# A nanobody against a Bacillota helix-turn-helix transcriptional regulator

Target sequence: MLHSCFPERLKSLRQEKNMLQQDLAEHLKVSKSTISGWEVGRNQPNYDTLIELSIFFGVSVDYLIGRRNY

Starting nanobody (VHH), numbered sequentially along the chain: EVQLVESGGGLVQAGGSLRLSCAASGRTSSLIAMGWFRQAPGKERTFVARISLSLGITYYADSVKGRFTISRDNAKNTVYLQMNSLKPEDTAIYYCAAIDLLDPRMEYDYWGQGTQVTVSS

Predicted structure:
């Protein structure tokens, strides 16, 4: 259950900022298809990218992967 | 404990350039971002620029985009702010700040003492 939180939490965080997948992809310097794959659970970001998402969204890595509510 | 020490501030004419440095020391292994804030007299401290220490991704306030460039050294201990095309509005105390991965709030936990930048017309 907790190991699958990332796709949903990423999508929610992106939508809360009113960002398209393309907008997030441009910030992280990855393709839109990479973001799409993360949000449907097809692929996973590496550790450095998780840290970037944490900085960008202002949430802990533990929140992103489902270990914390914040 | 982390210490941040800024340098490079000074007096410069409008249109000129300055380069600020911020050296981090102490327990720096959990730092994940460093950045710059500024505070003009009588005003709130405001964000200027940030660089991630993981992938080197930068982010700028709109007021400085295209004029300021944030960068880091190879060891990721020192960040720089190259300030070009300076305007009198850029006059402020510039503070270095850093985010610690171990703080789940993802706030700037460490701050330098500040360095004065004065841009005369």
């Amino acid at each position: 259950m907790l190991h699958s939180c990332f796709p949903e939490r990423l999508k929610s965080l992106r939508q809360e900022k009113n960002m398209l997948q393309q907008d997030l992809a441009e910030h992280l310097k990855v393709s839109k298809s990479t973001i799409s794959g993360w949000e449907v659970g097809r692929n996973q970001p590496n550790y450095d990218t998780l840290i970037e998402l944490s900085i960008f969204f202002g949430v802990s890595v533990d929140y992103l992967i489902g270990r914390r509510n914040y | 404990e982390v210490q941040l020490v800024e340098s490079g501030g000074g007096l410069v004419q409008a249109g000129g350039s300055l380069r600020l440095s911020c050296a981090a020391s102490g327990r720096t292994s959990s730092l994940i971002a460093m950045g710059w804030f500024r505070q003009a007299p009588g005003k709130e401290r405001t964000f200027v620029a940030r660089i991630s220490l993981s992938l080197g991704i930068t982010y700028y306030a709109d007021s400085v985009k295209g004029r300021f460039t944030i960068s880091r050294d190879n060891a990721k201990n020192t960040v720089y702010l190259q300030m070009n095309s300076l305007k009198p509005e850029d006059t402020a105390i510039y503070y270095c700040a850093a985010i610690d991965l171990l703080d789940p709030r993802m706030e700037y936990d460490y701050w330098g003492q500040g360095t004065q930048v004065t841009v005369s017309s």

All structures and binding effects described here were computed, and none was measured.

## CDR2 and its neighbors along the Asp48–Phe56 helix

The first variant was R50Y+S54T, both in CDR2. Arg50 had rested against target Ile55, and the binder's Ser54 had hydrogen-bonded to target Glu52. In this variant, predicted recognition of the target was better. Tyr50 kept the Ile55 contact and added a hydrogen bond to target His27, while Thr54 still bonded to Glu52, although binder Met106 lost some packing. A ring with a hydroxyl may suit this partly greasy, partly polar patch, but the substitutions were not tested separately. Both entered the parent sequence.

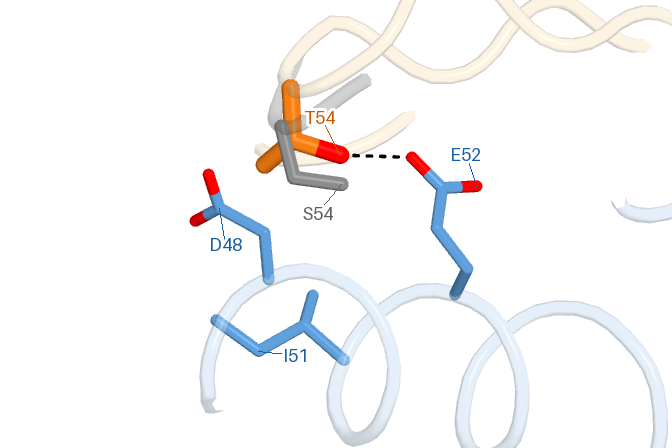
S54T near target Asp48, Ile51 and Glu52, with the old side chain gray, the new one orange and target residues blue. In every panel, a dashed line is a polar contact in that particular model; the discussion ignores those that don't recur across predictions.

In L55F+I99V, the replaced Leu55 had lain against target Asp48 and Glu52 and bonded to Glu52 through its backbone, while Ile99 in CDR3 had only grazed target Ile55. When the pair was modeled, the complex was strongly destabilized. No reliable binding mode emerged, so contacts could not explain the loss, and the parent sequence stayed.

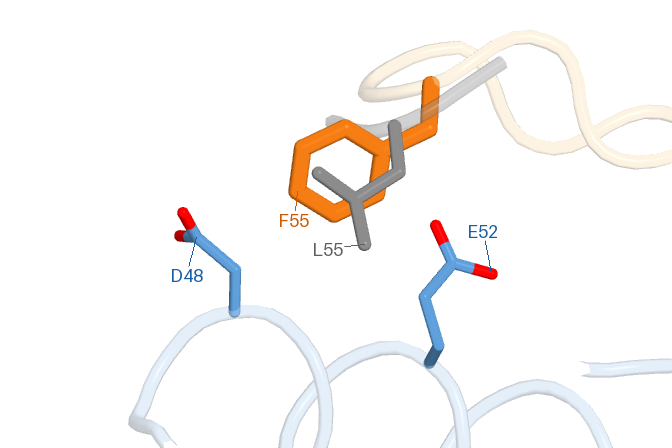
L55F beside target Asp48 and Glu52.

I32V+T54V altered Ile32 in CDR1, which had touched target Ile51 and Ile55, and Thr54, with its bond to target Glu52. With both applied, binding was predicted to be enhanced. Val32 kept both isoleucine contacts, and Val54 gave up the hydrogen bond to lie against target Asp48. Binder Tyr50 now reached target Phe56, and binder Leu101 reached Ile51. The pair may have let the hydrophobic surfaces settle closer together, and it was carried forward.

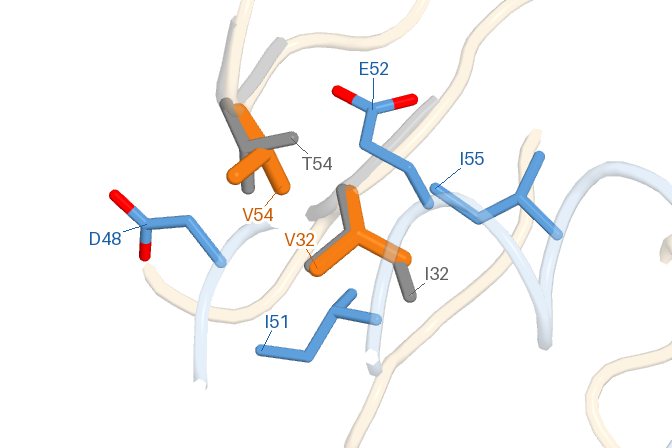
T54V and I32V with target Asp48, Ile51, Glu52 and Ile55.

## The surface around target Ile55

Y50R+M106F replaced Tyr50, which had engaged target His27, Ile55 and Phe56, and Met106 in CDR3, which had touched target Ser54 and Val59. As a result, predicted affinity fell sharply. Arg50 made no bond to His27 and only brushed Ile55 and Phe56, while Phe106 met target Ser54 and Ile55 but not Val59. Losing the tyrosine's contacts was a plausible cause, though Phe106 may have contributed. Neither was kept.

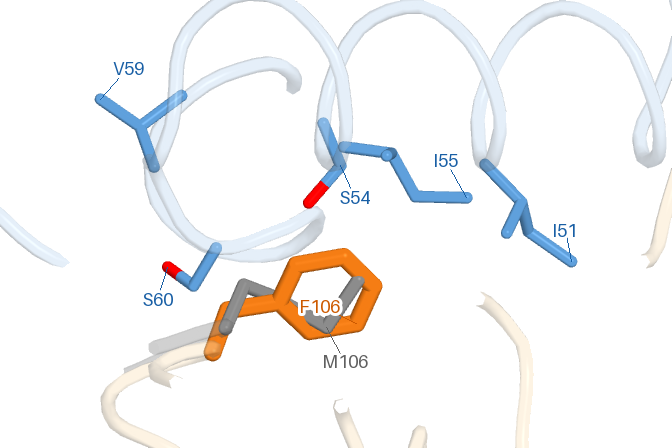
M106F among target Ile51, Ser54, Ile55, Val59 and Ser60.

V32I+Y50R restored two starting residues, removing Val32 from target Ile51 and Ile55 and again taking away the tyrosine. In this variant, computed recognition was much poorer. Ile32 touched the same isoleucines, but Arg50 again made only glancing contact. Binder Leu101 lost Ile51, and new contacts from binder Met106 to target Ile55 and Gly58 evidently did not compensate. The substitution shared with the previous variant cast suspicion on Arg50, and the parent sequence stood.

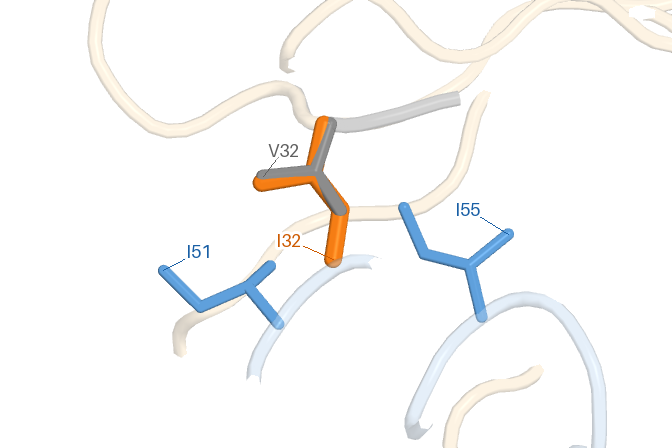
V32I facing target Ile51 and Ile55.

V32W+V54N exchanged the valine against target Ile51 and Ile55 and the valine against target Asp48. When it was modeled, the complex was greatly destabilized. The nanobody could not be placed reliably, and the variant was dropped. Tryptophan may be too bulky for a site that had held valine and isoleucine, but its effect could not be separated from that of Asn54.

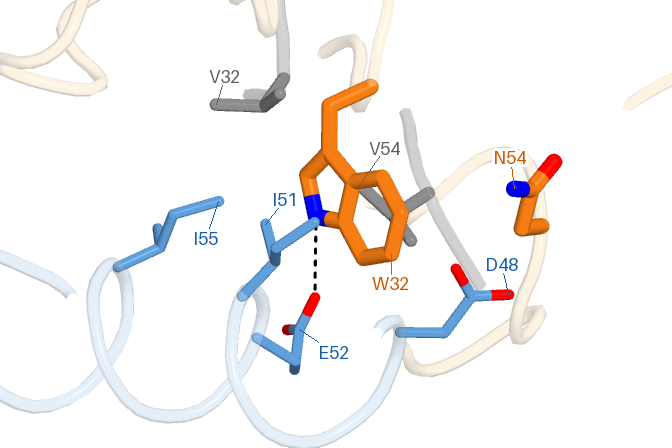
V32W and V54N with target Asp48, Ile51, Glu52 and Ile55.

## The rim and target Glu52

L55K+P104I changed Leu55, which had touched target Asp48 and Glu52, and Pro104 in CDR3, which had skimmed target Ser60. With both applied, predicted binding was roughly maintained. Lys55 preserved the leucine's contacts, including the backbone bond, and added a hydrogen bond to target Thr49, while Ile104 met target Arg68. A long, positively charged side chain is plausible beside two acidic residues, yet the added contacts brought no clear net gain. The pair was not adopted.

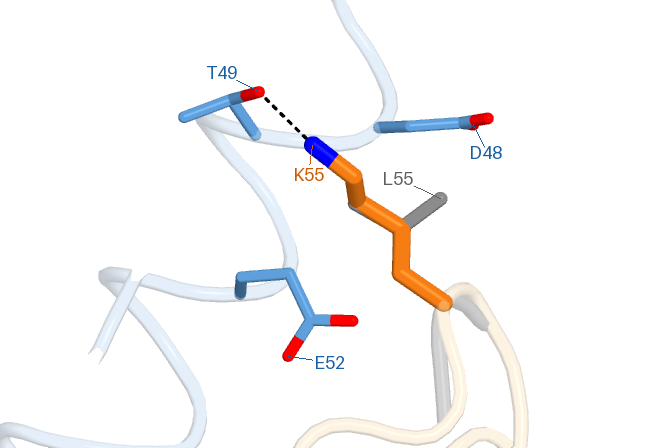
L55K with target Asp48, Thr49 and Glu52.

T58V removed the hydroxyl from a CDR2 threonine that had scarcely reached target His27. As a result, expected affinity held about steady. Val58 was just as peripheral, which probably explained why a swap of similar size mattered little. The parent sequence kept threonine.

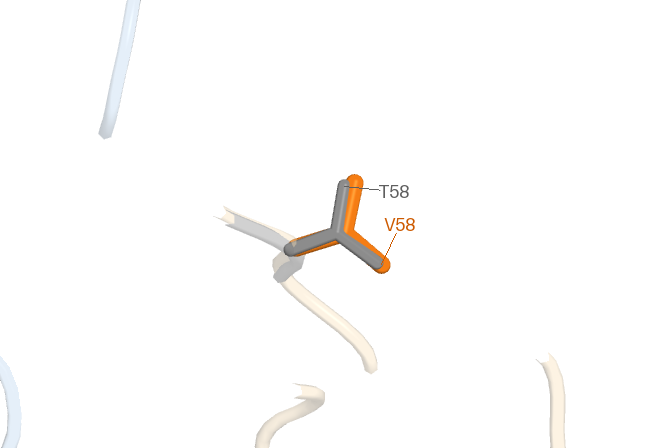
T58V, with no target residue close enough to be drawn.

S52N lengthened a CDR2 residue that had hydrogen-bonded to target Glu52. In the S52N variant, predicted recognition was better. Asn52 kept that bond, binder Tyr50 now also touched and bonded to Glu52, and binder Ile99 settled against target Ile55. In exchange, binder Leu55 lost its hold on Glu52, and binder Met106 left target Val59. The longer amide apparently favored an arrangement with two side chains donating hydrogen bonds to the carboxylate. S52N joined the parent sequence.

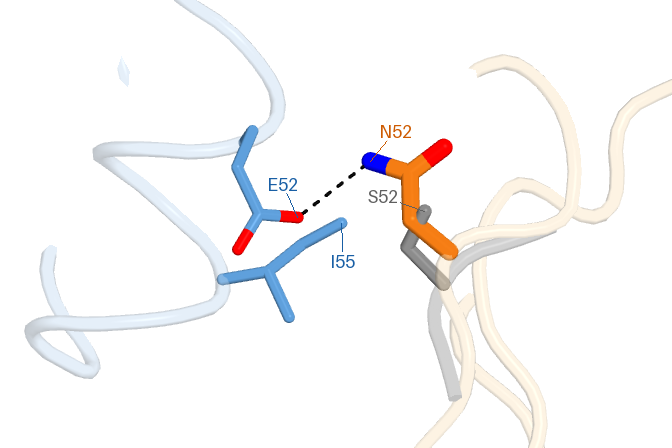
S52N beside target Glu52 and Ile55.

## The His27–Phe56 patch and the CDR3 flank

V32I+Y50F enlarged Val32, against target Ile51 and Ile55, and removed the hydroxyl from Tyr50, which had bonded to target His27 and Glu52. When the pair was modeled, the complex was severely destabilized. No dependable structure was obtained, and the variant was discarded. Phenylalanine cannot make those side-chain bonds, which was a likely reason, although Ile32 could have shared the blame.

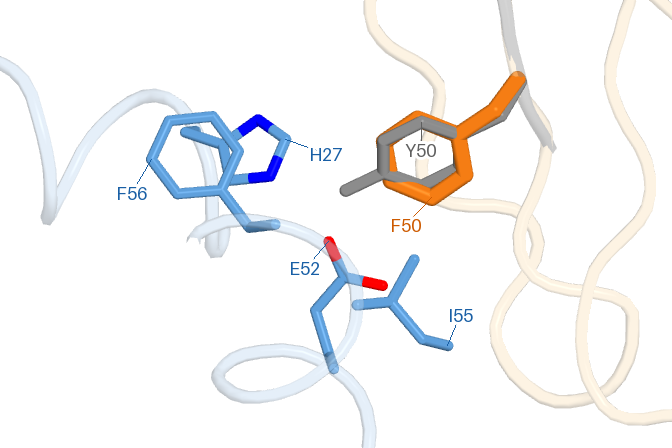
Y50F laid onto the parent's pose, with target His27, Glu52, Ile55 and Phe56.

Y50L+P104L put leucine in place of both that tyrosine and the proline at the edge of target Ser60. With these applied, binding was predicted to be greatly reduced. The binding mode was uncertain, and neither was retained. Leucine offers neither ring nor hydroxyl at position 50, though Leu104 was not tested alone.

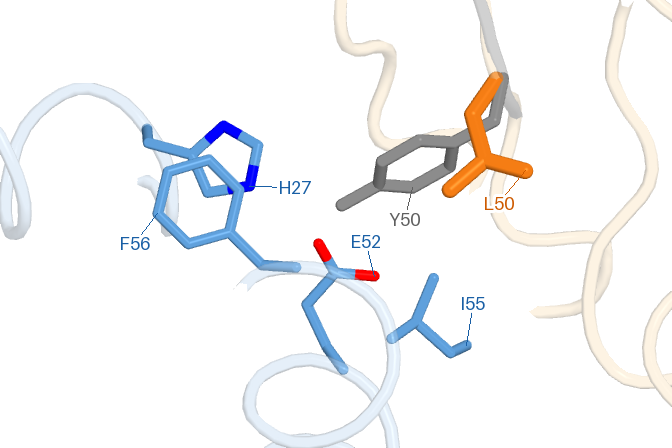
Y50L laid onto the parent's pose, with target His27, Glu52, Ile55 and Phe56.

M106F+Y108N changed two CDR3 residues: Met106 had lain against target Ser54 and Ser60, and Tyr108 had lightly touched target Ile55. As a result, computed affinity decreased steeply. There was no trustworthy complex from which to read a cause. A rigid ring might fit less well than flexible methionine, but Phe106 only ever appeared alongside another substitution. The parent sequence was unchanged.

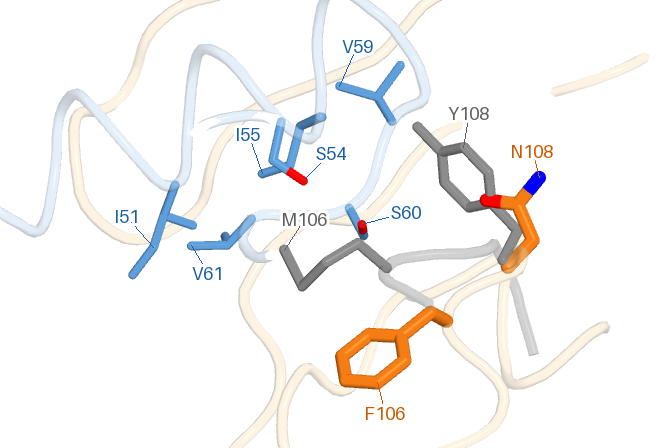
M106F and Y108N laid onto the parent's pose, with target Ile51, Ser54, Ile55, Val59, Ser60 and Val61.

## CDR2 across target His27 and Glu52

Y50R+L55F replaced the tyrosine bridging target His27 and Glu52, along with Leu55, which by now touched only target Asp48. In this variant, predicted recognition was far poorer. No convincing placement was found, and the pair was set aside. Each substitution had already appeared in an unfavorable pair, so either or both could have been responsible.

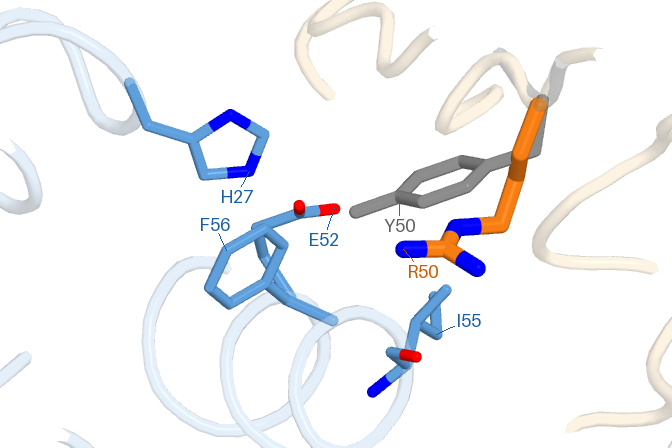
Y50R laid onto the parent's pose, with target His27, Glu52, Ile55 and Phe56.

I57A shortened a CDR2 side chain that had spanned target His27, Leu28 and Glu52. When I57A was modeled, the complex was destabilized. Ala57 reached only Glu52, suggesting that the isoleucine's nonpolar bulk was useful for covering His27 and Leu28. Isoleucine was retained.

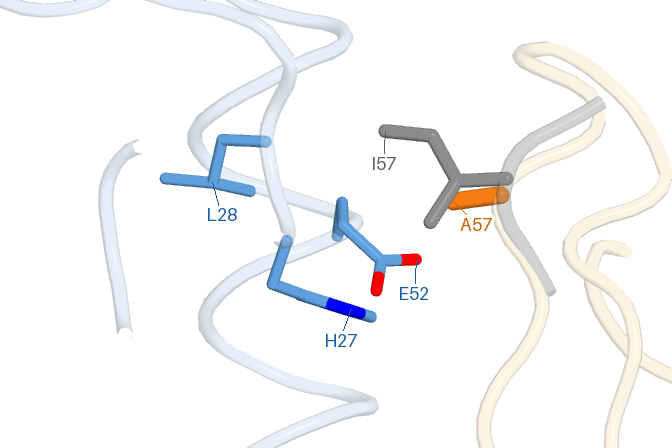
I57A with target His27, Leu28 and Glu52.

Y50N alone replaced the tyrosine that had bonded to target His27 and Glu52 and covered target Ile55 and Phe56. With Y50N applied, predicted binding was sharply reduced. Asn50 kept only a faint touch on Ile55, and binder Met106 lost target Ser60. Asparagine is polar but was probably too short to reach either bonding partner, and it had no ring to cover the hydrophobic pair. Tyrosine stayed.

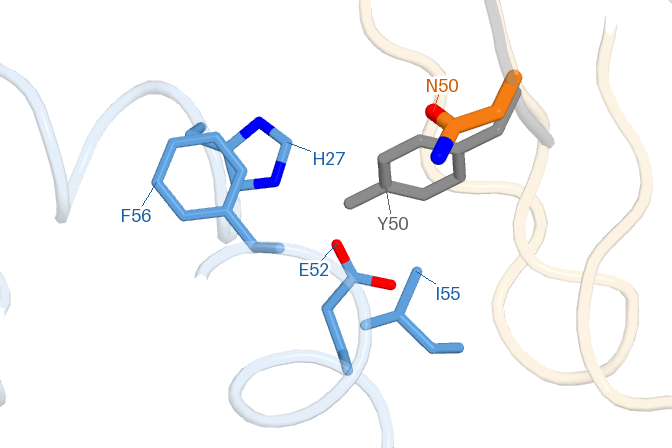
Y50N with target His27, Glu52, Ile55 and Phe56.

N52Y+Y59R altered Asn52, bonded to target Glu52, and Tyr59 in CDR2, which had leaned on target His27 and Phe56. As a result, expected affinity dropped markedly. The complex could not be modeled with confidence, and the pair was rejected. Crowding at position 52 and loss of aromatic packing at position 59 were both possible explanations.

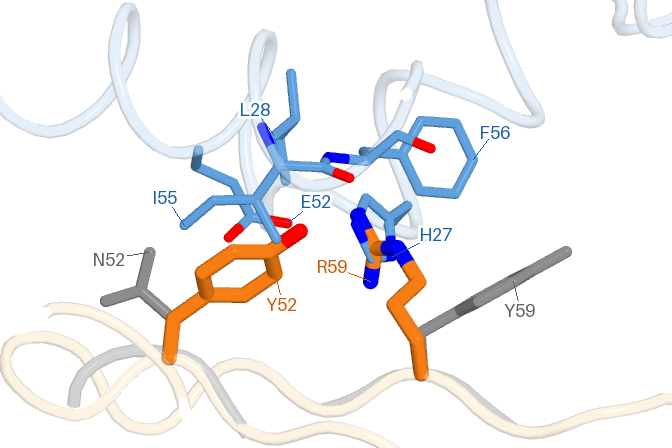
Y59R and N52Y laid onto the parent's pose, with target His27, Leu28, Glu52, Ile55 and Phe56.

N52D turned the amide bonded to target Glu52 into a carboxylate of nearly the same size. In the N52D variant, computed recognition was much poorer. No reliable structure resulted, but chemistry suggested a reason: unlike serine or asparagine, charged aspartate cannot donate a side-chain hydrogen bond and would repel Glu52. Asparagine was kept.

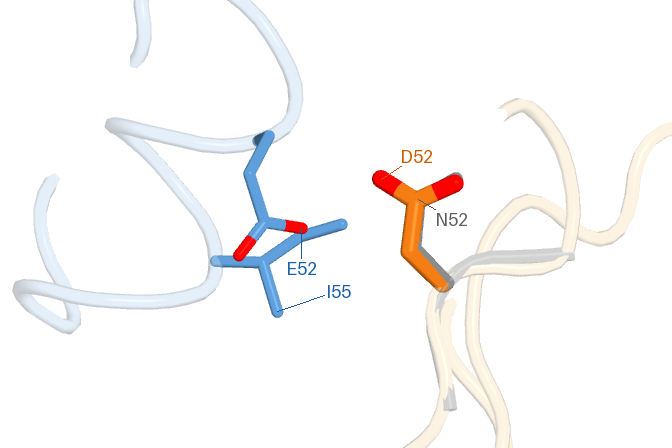
N52D laid onto the parent's pose, beside target Glu52 and Ile55.

## The whole interface

The best design overall carried I32V+R50Y+S52N+S54V. It was predicted to bind far better than the starting nanobody, with a confidently modeled interface.

Final sequence: EVQLVESGGGLVQAGGSLRLSCAASGRTSSLVAMGWFRQAPGKERTFVAYINLVLGITYYADSVKGRFTISRDNAKNTVYLQMNSLKPEDTAIYYCAAIDLLDPRMEYDYWGQGTQVTVSS

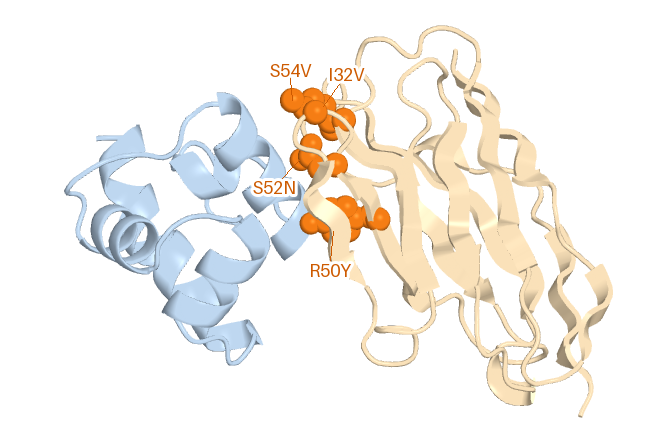
The final complex, with the target pale blue, the binder pale orange and side chains that differ from the start as orange spheres.

The predictions favored a binder that covered the target's hydrophobic Ile51, Ile55 and Phe56 while supplying hydrogen bonds to His27 and Glu52. Tyrosine at binder position 50 did both jobs, and every variant that replaced it fared far worse. Position 52 favored a compact, neutral donor, asparagine over serine, and position 57 favored isoleucine's bulk over alanine.

Around this center, binder Val32, Ala33, Ile99 and Leu101 gave nonpolar cover to the target's two isoleucines. Binder Tyr59 lay on target His27 and Phe56, Val54 and Leu55 on target Asp48, and Met106 on target Ser54 and Ser60. Valine at binder position 58, and Lys55 together with Ile104, were tolerated without clear benefit.

The predictions argued most directly against losing Tyr50, placing a negative charge at position 52 and trimming Ile57. Larger aromatic residues at binder positions 32, 52, 55 and 106 also looked unfavorable, although that evidence came only from paired substitutions.